# Editing a nanobody against nuclear receptor 2C2-associated protein-like

The target is the metazoan nuclear receptor 2C2-associated protein-like.

Target sequence: MTDSLLASARVSVSSVLNRNVKEFGKQFLIDGSDETCWNSDEGLPQWVLLRFLHPVLIARLCVRFQGGFAGRECHLEGGDSPQTLRRLADFYPEDVNALQTFDVRAQQPVSVARLVFASSTDFYGRVVVYSLDLLGDCA

Starting nanobody, numbered sequentially rather than by an antibody scheme: QVQLQESGGGLVQPGGSLRLSCAASGTFSNLYYAGWYRQAPGKERELVASINRSGRTHYAESVEGRFTISRDNVKNTLYLQMNSLKPEDTAMYYCRDAVSDSWGQGTQVTVSS

In silico complex, binder last:
């Protein structure tokens, strides 16, 4: 059974456009609105860090970008702490607004995950994300 | 900062119902993604149900069909309707705001005859 892991997670992001957290902050990744989004600032890489209350097995990730501001060369990292993350999977979104789903077959539970957008379809290295979800099981 | 206060716990017989409330107050108390968790004696805290601001919900398998999470965005209040309660549901129940990682102090639910 794969369920959303976000209820068990604390979310952090790499940057917020003009530090305007009220309009563009991390809360808009997980609020369920199609009209609100996290807007990063310029520069690469951009990332989303998730710290889980207990270890999880990550099965799938889902992301919706704004066209023109999508991650291109992306990967998922995981581990026991933010300092010991290892690469778990690569994924390569298309530059479209649609919800995109990527299978990740993590072999071991992790307490921390990070989605890394190593490149972007935006020339200045911004990403804009309307929603993010990780699906899996508690370990 | 967000302050969370649970209420509505108590002692109930198997098969009974309770409704828990969690009032959010303070700065940034919008509950963009929030949920109910429980911890039984000797066990780890586990997710019971979650809801985002648009109203999309998720439930633990052990409570699906019996519990209903809901929210009032005007009052910034989160609810848990618990029906068909079983002795296994006995636990301290906590409200959490995922964005701020804030927890309430909990409300005790005890299901016994």
């Amino acid at each position: 059974m794969t369920d959303s892991l976000l209820a068990s997670a604390r979310v952090s992001v790499s940057s917020v456009l003009n530090r305007n957290v009220k309009e563009f902050g991390k809360q808009f990744l997980i609020d369920g609105s199609d009209e609100t989004c996290w807007n990063s600032d310029e520069g690469l890489p951009q990332w989303v860090l998730l710290r889980f209350l207990h270890p999880v097995l990550i099965a799938r990730l889902c992301v919706r970008f704004q066209g023109g501001f999508a991650g291109r060369e992306c990967h998922l990292e995981g581990g026991d702490s933010p300092q010991t993350l290892r690469r778990l999977a690569d994924f390569y979104p298309e530059d479209v607004n649609a919800l995109q789903t990527f299978d990740v077959r993590a072999q071991q539970p992790v307490s921390v995950a990070r989605l890394v957008f190593a490149s972007s379809t935006d020339f200045y290295g911004r990403v804009v994300v309307y929603s993010l979800d990780l699906l899996g099981d508690c370990a | 900062q967000v302050q969370l206060q649970e209420s509505g716990g108590g002692l109930v017989q198997p098969g009974g119902s309770l409704r828990l409330s969690c009032a959010a107050s303070g700065t940034f108390s919008n509950l963009y993604y929030a949920g109910w968790y429980r911890q039984a004696p000797g066990k780890e805290r586990e997710l019971v149900a979650s809801i985002n601001r648009s109203g999309r919900t998720h439930y633990a398998e052990s409570v699906e069909g019996r519990f209903t999470i809901s929210r009032d965005n005007v009052k910034n209040t989160l609810y848990l309707q618990m029906n068909s309660l079983k002795p296994e549901d006995t636990a301290m129940y906590y409200c959490r705001d995922a964005v701020s990682d804030s927890w309430g102090q909990g409300t005790q639910v005890t299901v016994s005859s």

All structures and effects on binding here are computed predictions, plausible perhaps, but not measured.

## 1. Y33L

The binder's Tyr33, in CDR1, rests against target Leu6, Ala7 and Ile30. The predicted effect of Y33L is strongly favorable for binding, and this mutant becomes the current lead.

Leu33 keeps the contacts with Leu6 and Ile30. Elsewhere, binder Arg96 now meets target Leu53, and binder Val99 reaches Ile30. A smaller aliphatic side chain probably fits this hydrophobic patch better than a ring, letting CDR3 settle closer.

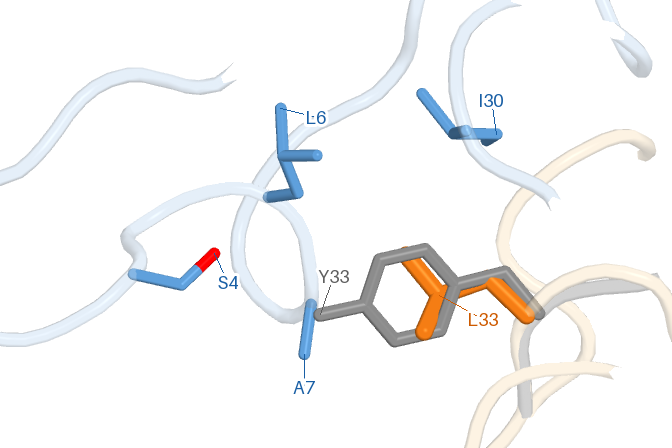
Y33L, with the old side chain in gray, the new one in orange, and target Leu6, Ala7 and Ile30 in blue. Throughout, dashed lines are the polar contacts of just the one model drawn; the text follows the consensus of the predictions, so the two can differ.

## 2. R53K, H58Q and V99I

In CDR2, Arg53 shares a backbone hydrogen bond with target Asp31, and His58 hydrogen-bonds to target Asp3. In CDR3, Val99 touches target Gln27 and Ile30. The predicted change in binding is an increase, so all three edits are carried forward.

Lys53 only grazes Asp31, but Gln58 lies against target Asp3 and Ser4 and bonds to the Ser4 backbone. The larger Ile99 extends to target Lys26. Either gain could explain the result, though neither is tested alone.

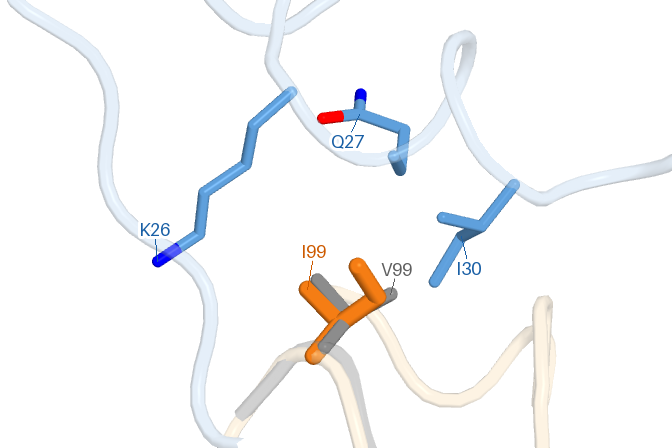
V99I beside target Lys26, Gln27 and Ile30.

## 3. R96H

Arg96, in CDR3, hydrogen-bonds to the backbone of target Ala7 and Ala9 and leans on target Leu53. With R96H, the modelled complex seems far more loosely bound, and the current lead stands.

His96 hardly reaches Ala7, and the salt bridge from binder Asp101 to target Arg10 disappears. Histidine is probably too short to replace arginine as a donor to those backbone carbonyls.

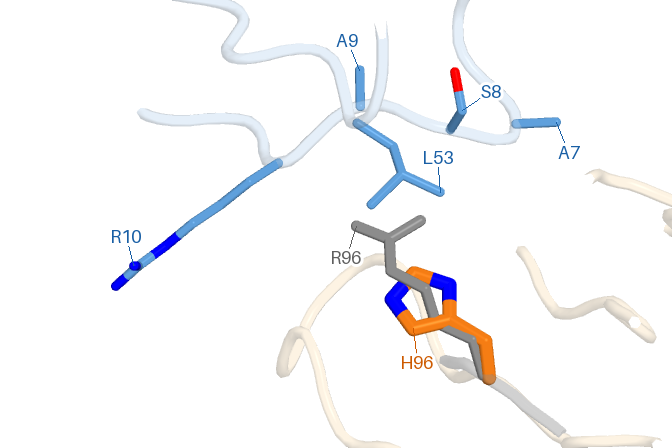
R96H beside target Ala7, Ala9, Arg10 and Leu53.

## 4. R96M

Methionine now replaces the same arginine that bonds to target Ala7 and Ala9. Should R96M be made, recognition of the target is expected to deteriorate sharply, so Arg96 stays.

Met96 makes only marginal contact with Ala7. It is long and flexible but has no side-chain hydrogen-bond donor, which suggests that a greasy chain alone cannot do arginine's job.

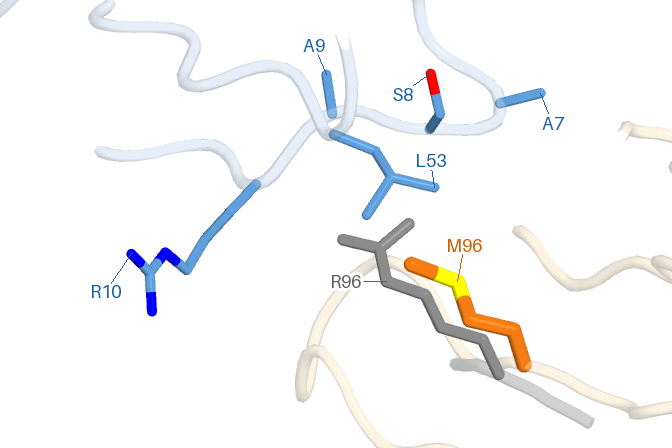
R96M beside target Ala7, Ala9 and Leu53.

## 5. Y32A

Tyr32, in CDR1, lies across target Gln27, Phe28 and Asp31. Predicted binding with Y32A holds, and the current lead is unchanged.

Ala32 still touches Gln27 and Asp31 but loses target Phe28. The ring apparently adds little, so a visible contact need not be an important one.

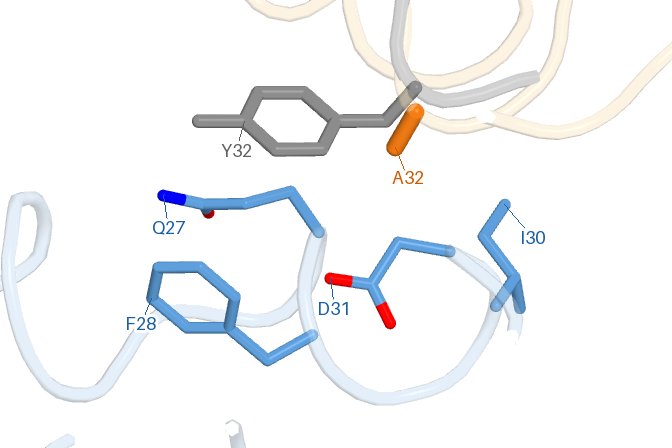
Y32A beside target Gln27, Phe28 and Asp31.

## 6. K53R, S54G and Q58T

All three edits fall in CDR2. Lys53 grazes target Asp31, Ser54 shares a backbone hydrogen bond with Asp31 and touches target Gly32, and Gln58 engages target Asp3 and Ser4. The predicted effect is neutral for binding, and the edits are not kept.

Arg53 regains its backbone bond to Asp31, Gly54 keeps its own, and binder Asn52 gains a bond to the backbone of target Ile30. However, Gly54 gives up Gly32 and Thr58 gives up Ser4. Gains and losses may cancel.

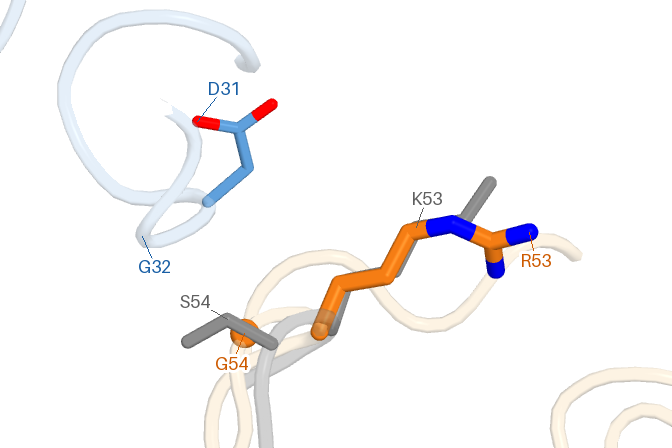
S54G and K53R beside target Asp31 and Gly32.

## 7. Y32F, A98S and D101N

Binder Tyr32 covers target Gln27, Phe28 and Asp31. In CDR3, Ala98 skims target Ala9, and Asp101 forms a salt bridge with target Arg10. The computed change in binding is a decrease, so this mutant is set aside.

Phe32 retains the tyrosine's contacts, and Ser98 bonds to the backbone of target Ala7. Asn101 still touches Arg10 but has no charge to pair with it. The cost might come from that lost charge or from placing a hydroxyl near a hydrophobic surface, but the combined edits leave this open.

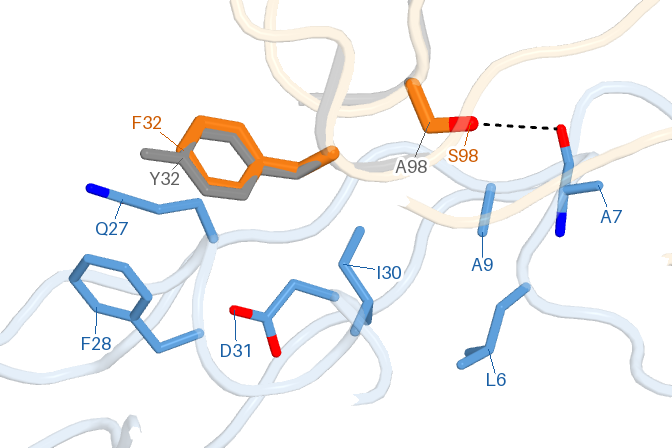
Y32F and A98S with target Ala7, Ala9, Gln27, Phe28 and Asp31.

## 8. N52R

Asn52, in CDR2, simply rests against target Asp31. With N52R, the modelled complex seems more tightly bound, and this mutant becomes the current lead.

Arg52 keeps that contact, hydrogen-bonds to target Ser4 and the backbone of target Ile30, and forms a salt bridge with target Asp133. Its reach and positive charge likely suit this acidic area, where one guanidinium group can serve several partners.

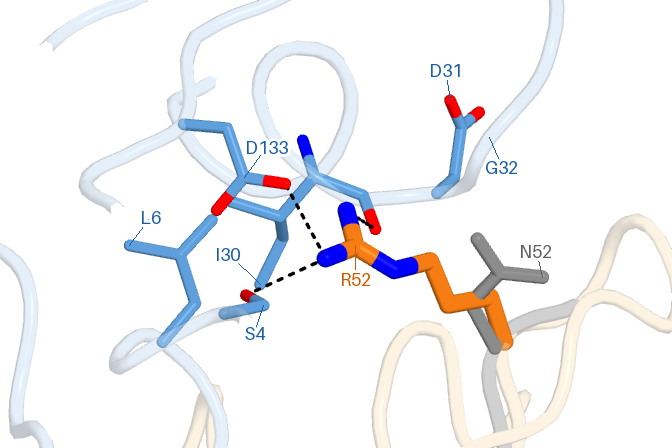
N52R among target Ser4, Ile30, Asp31 and Asp133.

## 9. K53M

Binder Lys53 has only a glancing contact with target Asp31. Should K53M be made, recognition is predicted to continue essentially unaltered, and the current lead keeps lysine.

Met53 is just as peripheral, so a positive charge here seems dispensable. The salt bridge between binder Asp101 and target Arg10 also vanishes without evident cost, which cautions against blaming its loss alone for mutant 7.

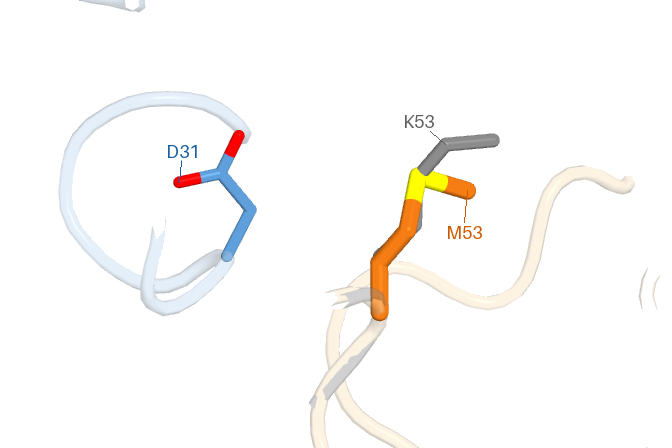
K53M beside target Asp31.

## 10. K53R

The same lysine at the edge of target Asp31 returns to the starting arginine, this time as a lone edit. Predicted binding with K53R holds, and the edit is not adopted.

Arg53 scarcely touches Asp31 in this mutant. The tolerance at this position suggests that the gain in mutant 2 came from H58Q, V99I or both.

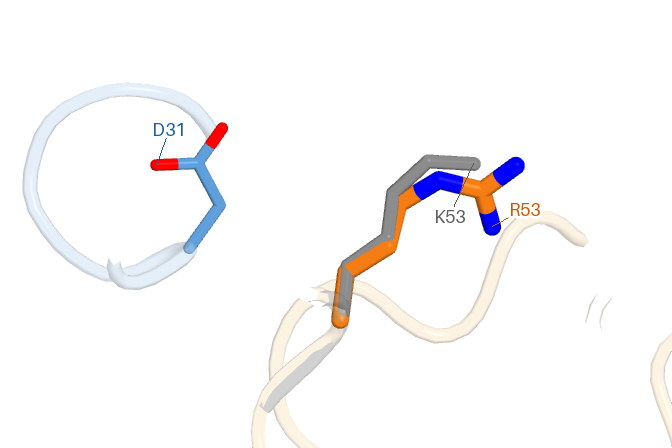
K53R beside target Asp31.

## 11. Q58H

Binder Gln58 contacts target Asp3 and Ser4 and bonds to the Ser4 backbone. The predicted effect of Q58H is strongly unfavorable for binding, so glutamine stays.

His58 finds no stable contact, and binder Tyr32 loses target Phe28. Flexible glutamine may place its hydrogen-bonding group more easily than a rigid ring can. Yet histidine bonds to Asp3 in the starting design, so its fit probably depends on the edits made since.

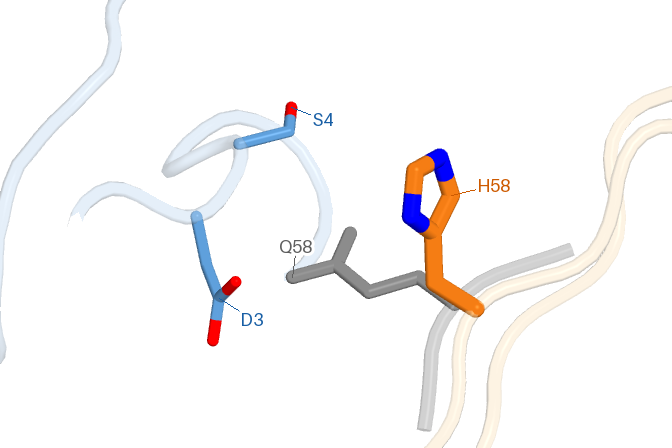
Q58H beside target Asp3 and Ser4.

## 12. A98V

Ala98, in CDR3, only brushes target Ala9. The predicted change in binding for A98V is an increase, making this mutant the current lead.

Val98 sits against target Ala7, and the neighboring binder Ile99 renews its contact with target Lys26. The added methyl groups plausibly fill a small nonpolar gap without burying a polar group.

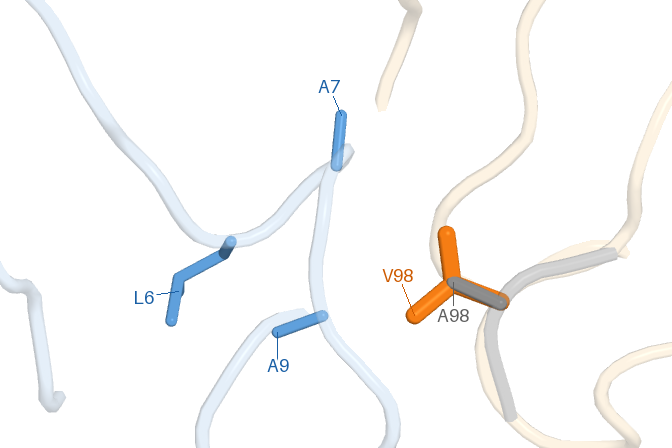
A98V beside target Leu6, Ala7 and Ala9.

## 13. L33K, K53R and V98W

Binder Leu33 touches target Leu6 and Ile30, Lys53 skims target Asp31, and Val98 meets target Ala7. With these edits, the modelled complex seems far more loosely bound, and none is kept.

The mutant cannot be placed reliably on the target, so its contacts are unknown. Since K53R alone is neutral, the likelier causes are a charge in the hydrophobic patch at position 33, an oversized ring at position 98, or both.

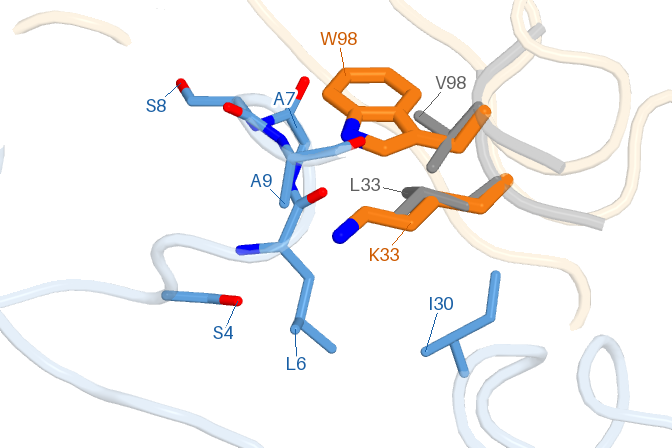
V98W and L33K, overlaid on the earlier design's pose, with target Leu6, Ala7 and Ile30.

## 14. F28R, Y32Q and R96K

The binder's own Phe28, in CDR1, touches target Lys22. Binder Tyr32 covers target Gln27, Phe28 and Asp31, while Arg96 bonds to target Ala7 and Ala9. Should these edits be made, recognition is expected to deteriorate greatly, so the current lead stands.

Arg28 hardly contacts the like-charged Lys22, Gln32 loses target Phe28, and Lys96 merely brushes Ala9. The blame cannot be divided, but lysine loses the same backbone bonds as histidine and methionine. Charge alone is probably insufficient at position 96.

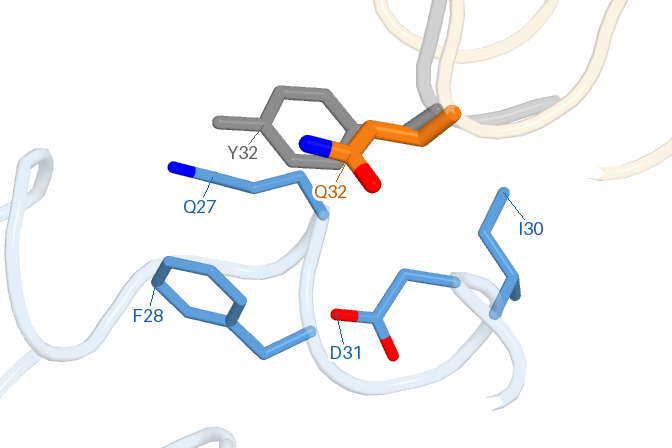
Y32Q beside target Gln27, Phe28 and Asp31.

## 15. D101W

In the current lead, Asp101 of CDR3 rests against target Arg10. Predicted binding with D101W worsens greatly, and aspartate is retained.

Trp101 spreads over target Ser8, Ala9, Arg10 and Leu53, and new contacts appear elsewhere, including a hydrogen bond from framework Tyr37 to Ser8. However, binder Arg96 loses its bond to Ala9. The extra contacts may fail to repay that disturbance and the removal of a negative charge near Arg10.

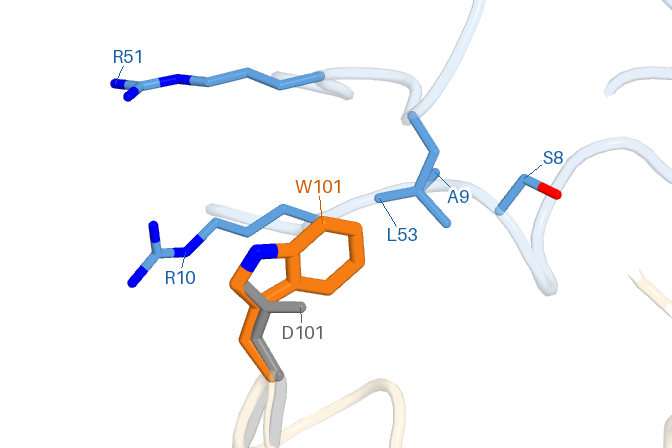
D101W beside target Ser8, Ala9, Arg10 and Leu53.

## 16. D101F

Phenylalanine now replaces the same aspartate beside target Arg10. The predicted effect is strongly unfavorable for binding, and the edit is dropped.

Phe101 touches target Arg10 and Leu53 with no evident loss elsewhere, so the contacts do not explain the result. Taken with D101W, it suggests that this position prefers a small or acidic residue to an aromatic one.

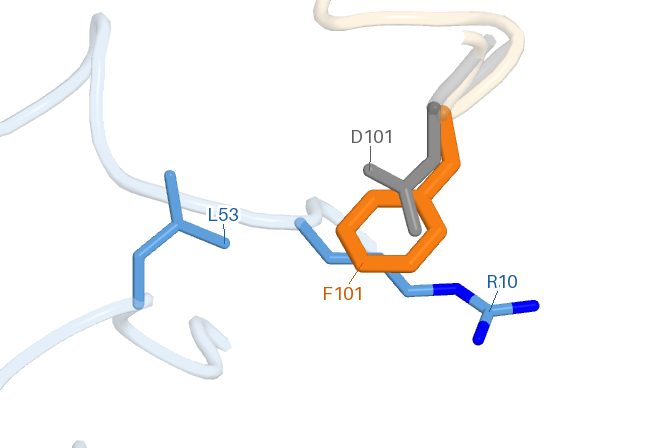
D101F beside target Arg10 and Leu53.

## 17. Y32L, L33I and R52K

Binder Tyr32 meets target Gln27, Phe28 and Asp31, Leu33 meets target Leu6 and Ile30, and Arg52 links target Ser4, Ile30, Asp31 and Asp133. The computed change in binding is a large decrease, and the current lead stands.

Leu32 only grazes Asp31, Ile33 loses Leu6, and Lys52 keeps none of arginine's polar bonds. Binder Ser54 also lets go of target Asp31 and Gly32. No edit is isolated, but even chemically similar replacements appear able to disrupt contacts that depend on shape.

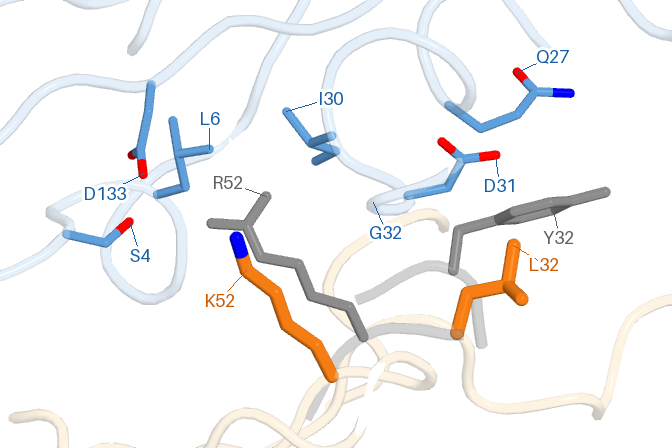
R52K and Y32L with target Ser4, Gln27, Ile30, Asp31 and Asp133.

## What this target wants from a binder

The best design is mutant 12, which carries Y33L, N52R, R53K, H58Q, A98V and V99I. It is predicted to bind far better than the start, with a confidently modelled interface.

Final sequence: QVQLQESGGGLVQPGGSLRLSCAASGTFSNLYLAGWYRQAPGKERELVASIRKSGRTQYAESVEGRFTISRDNVKNTLYLQMNSLKPEDTAMYYCRDVISDSWGQGTQVTVSS

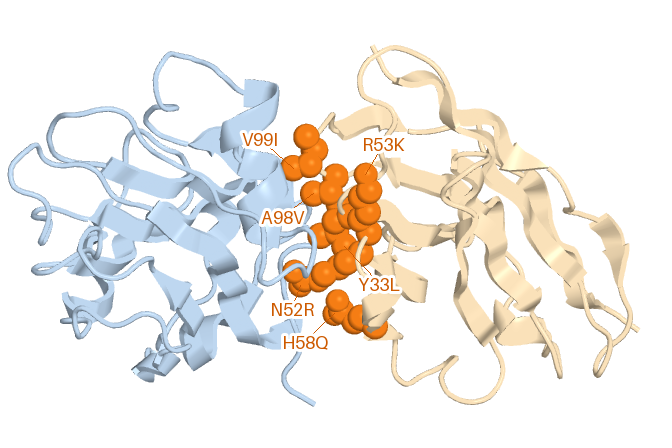
The final complex, with the target in pale blue, the binder in pale orange and side chains that differ from the start as orange spheres.

The predictions favor arginine at two binder positions: Arg96 bonds to the backbone of target Ala7 and Ala9, and Arg52 reaches target Ser4, Ile30 and Asp133. They also favor medium-sized aliphatic side chains, with Leu33 on target Leu6 and Ile30, Val98 on target Ala7, and possibly Ile99 on target Lys26, Gln27 and Ile30. Glutamine suits position 58, beside target Asp3 and Ser4, and aspartate suits position 101, beside target Arg10. Framework Tyr37, Leu47 and Trp103 add contacts around target Ala7 and Leu53 but remain untested.

Binder position 53 accepts lysine, arginine or methionine, and position 32 tolerates alanine. The predictions disfavor replacing Arg96, restoring His58, or placing an aromatic ring at 101. Less certainly, because the edits come in groups, they also disfavor lysine at 33 or 52 and tryptophan at 98.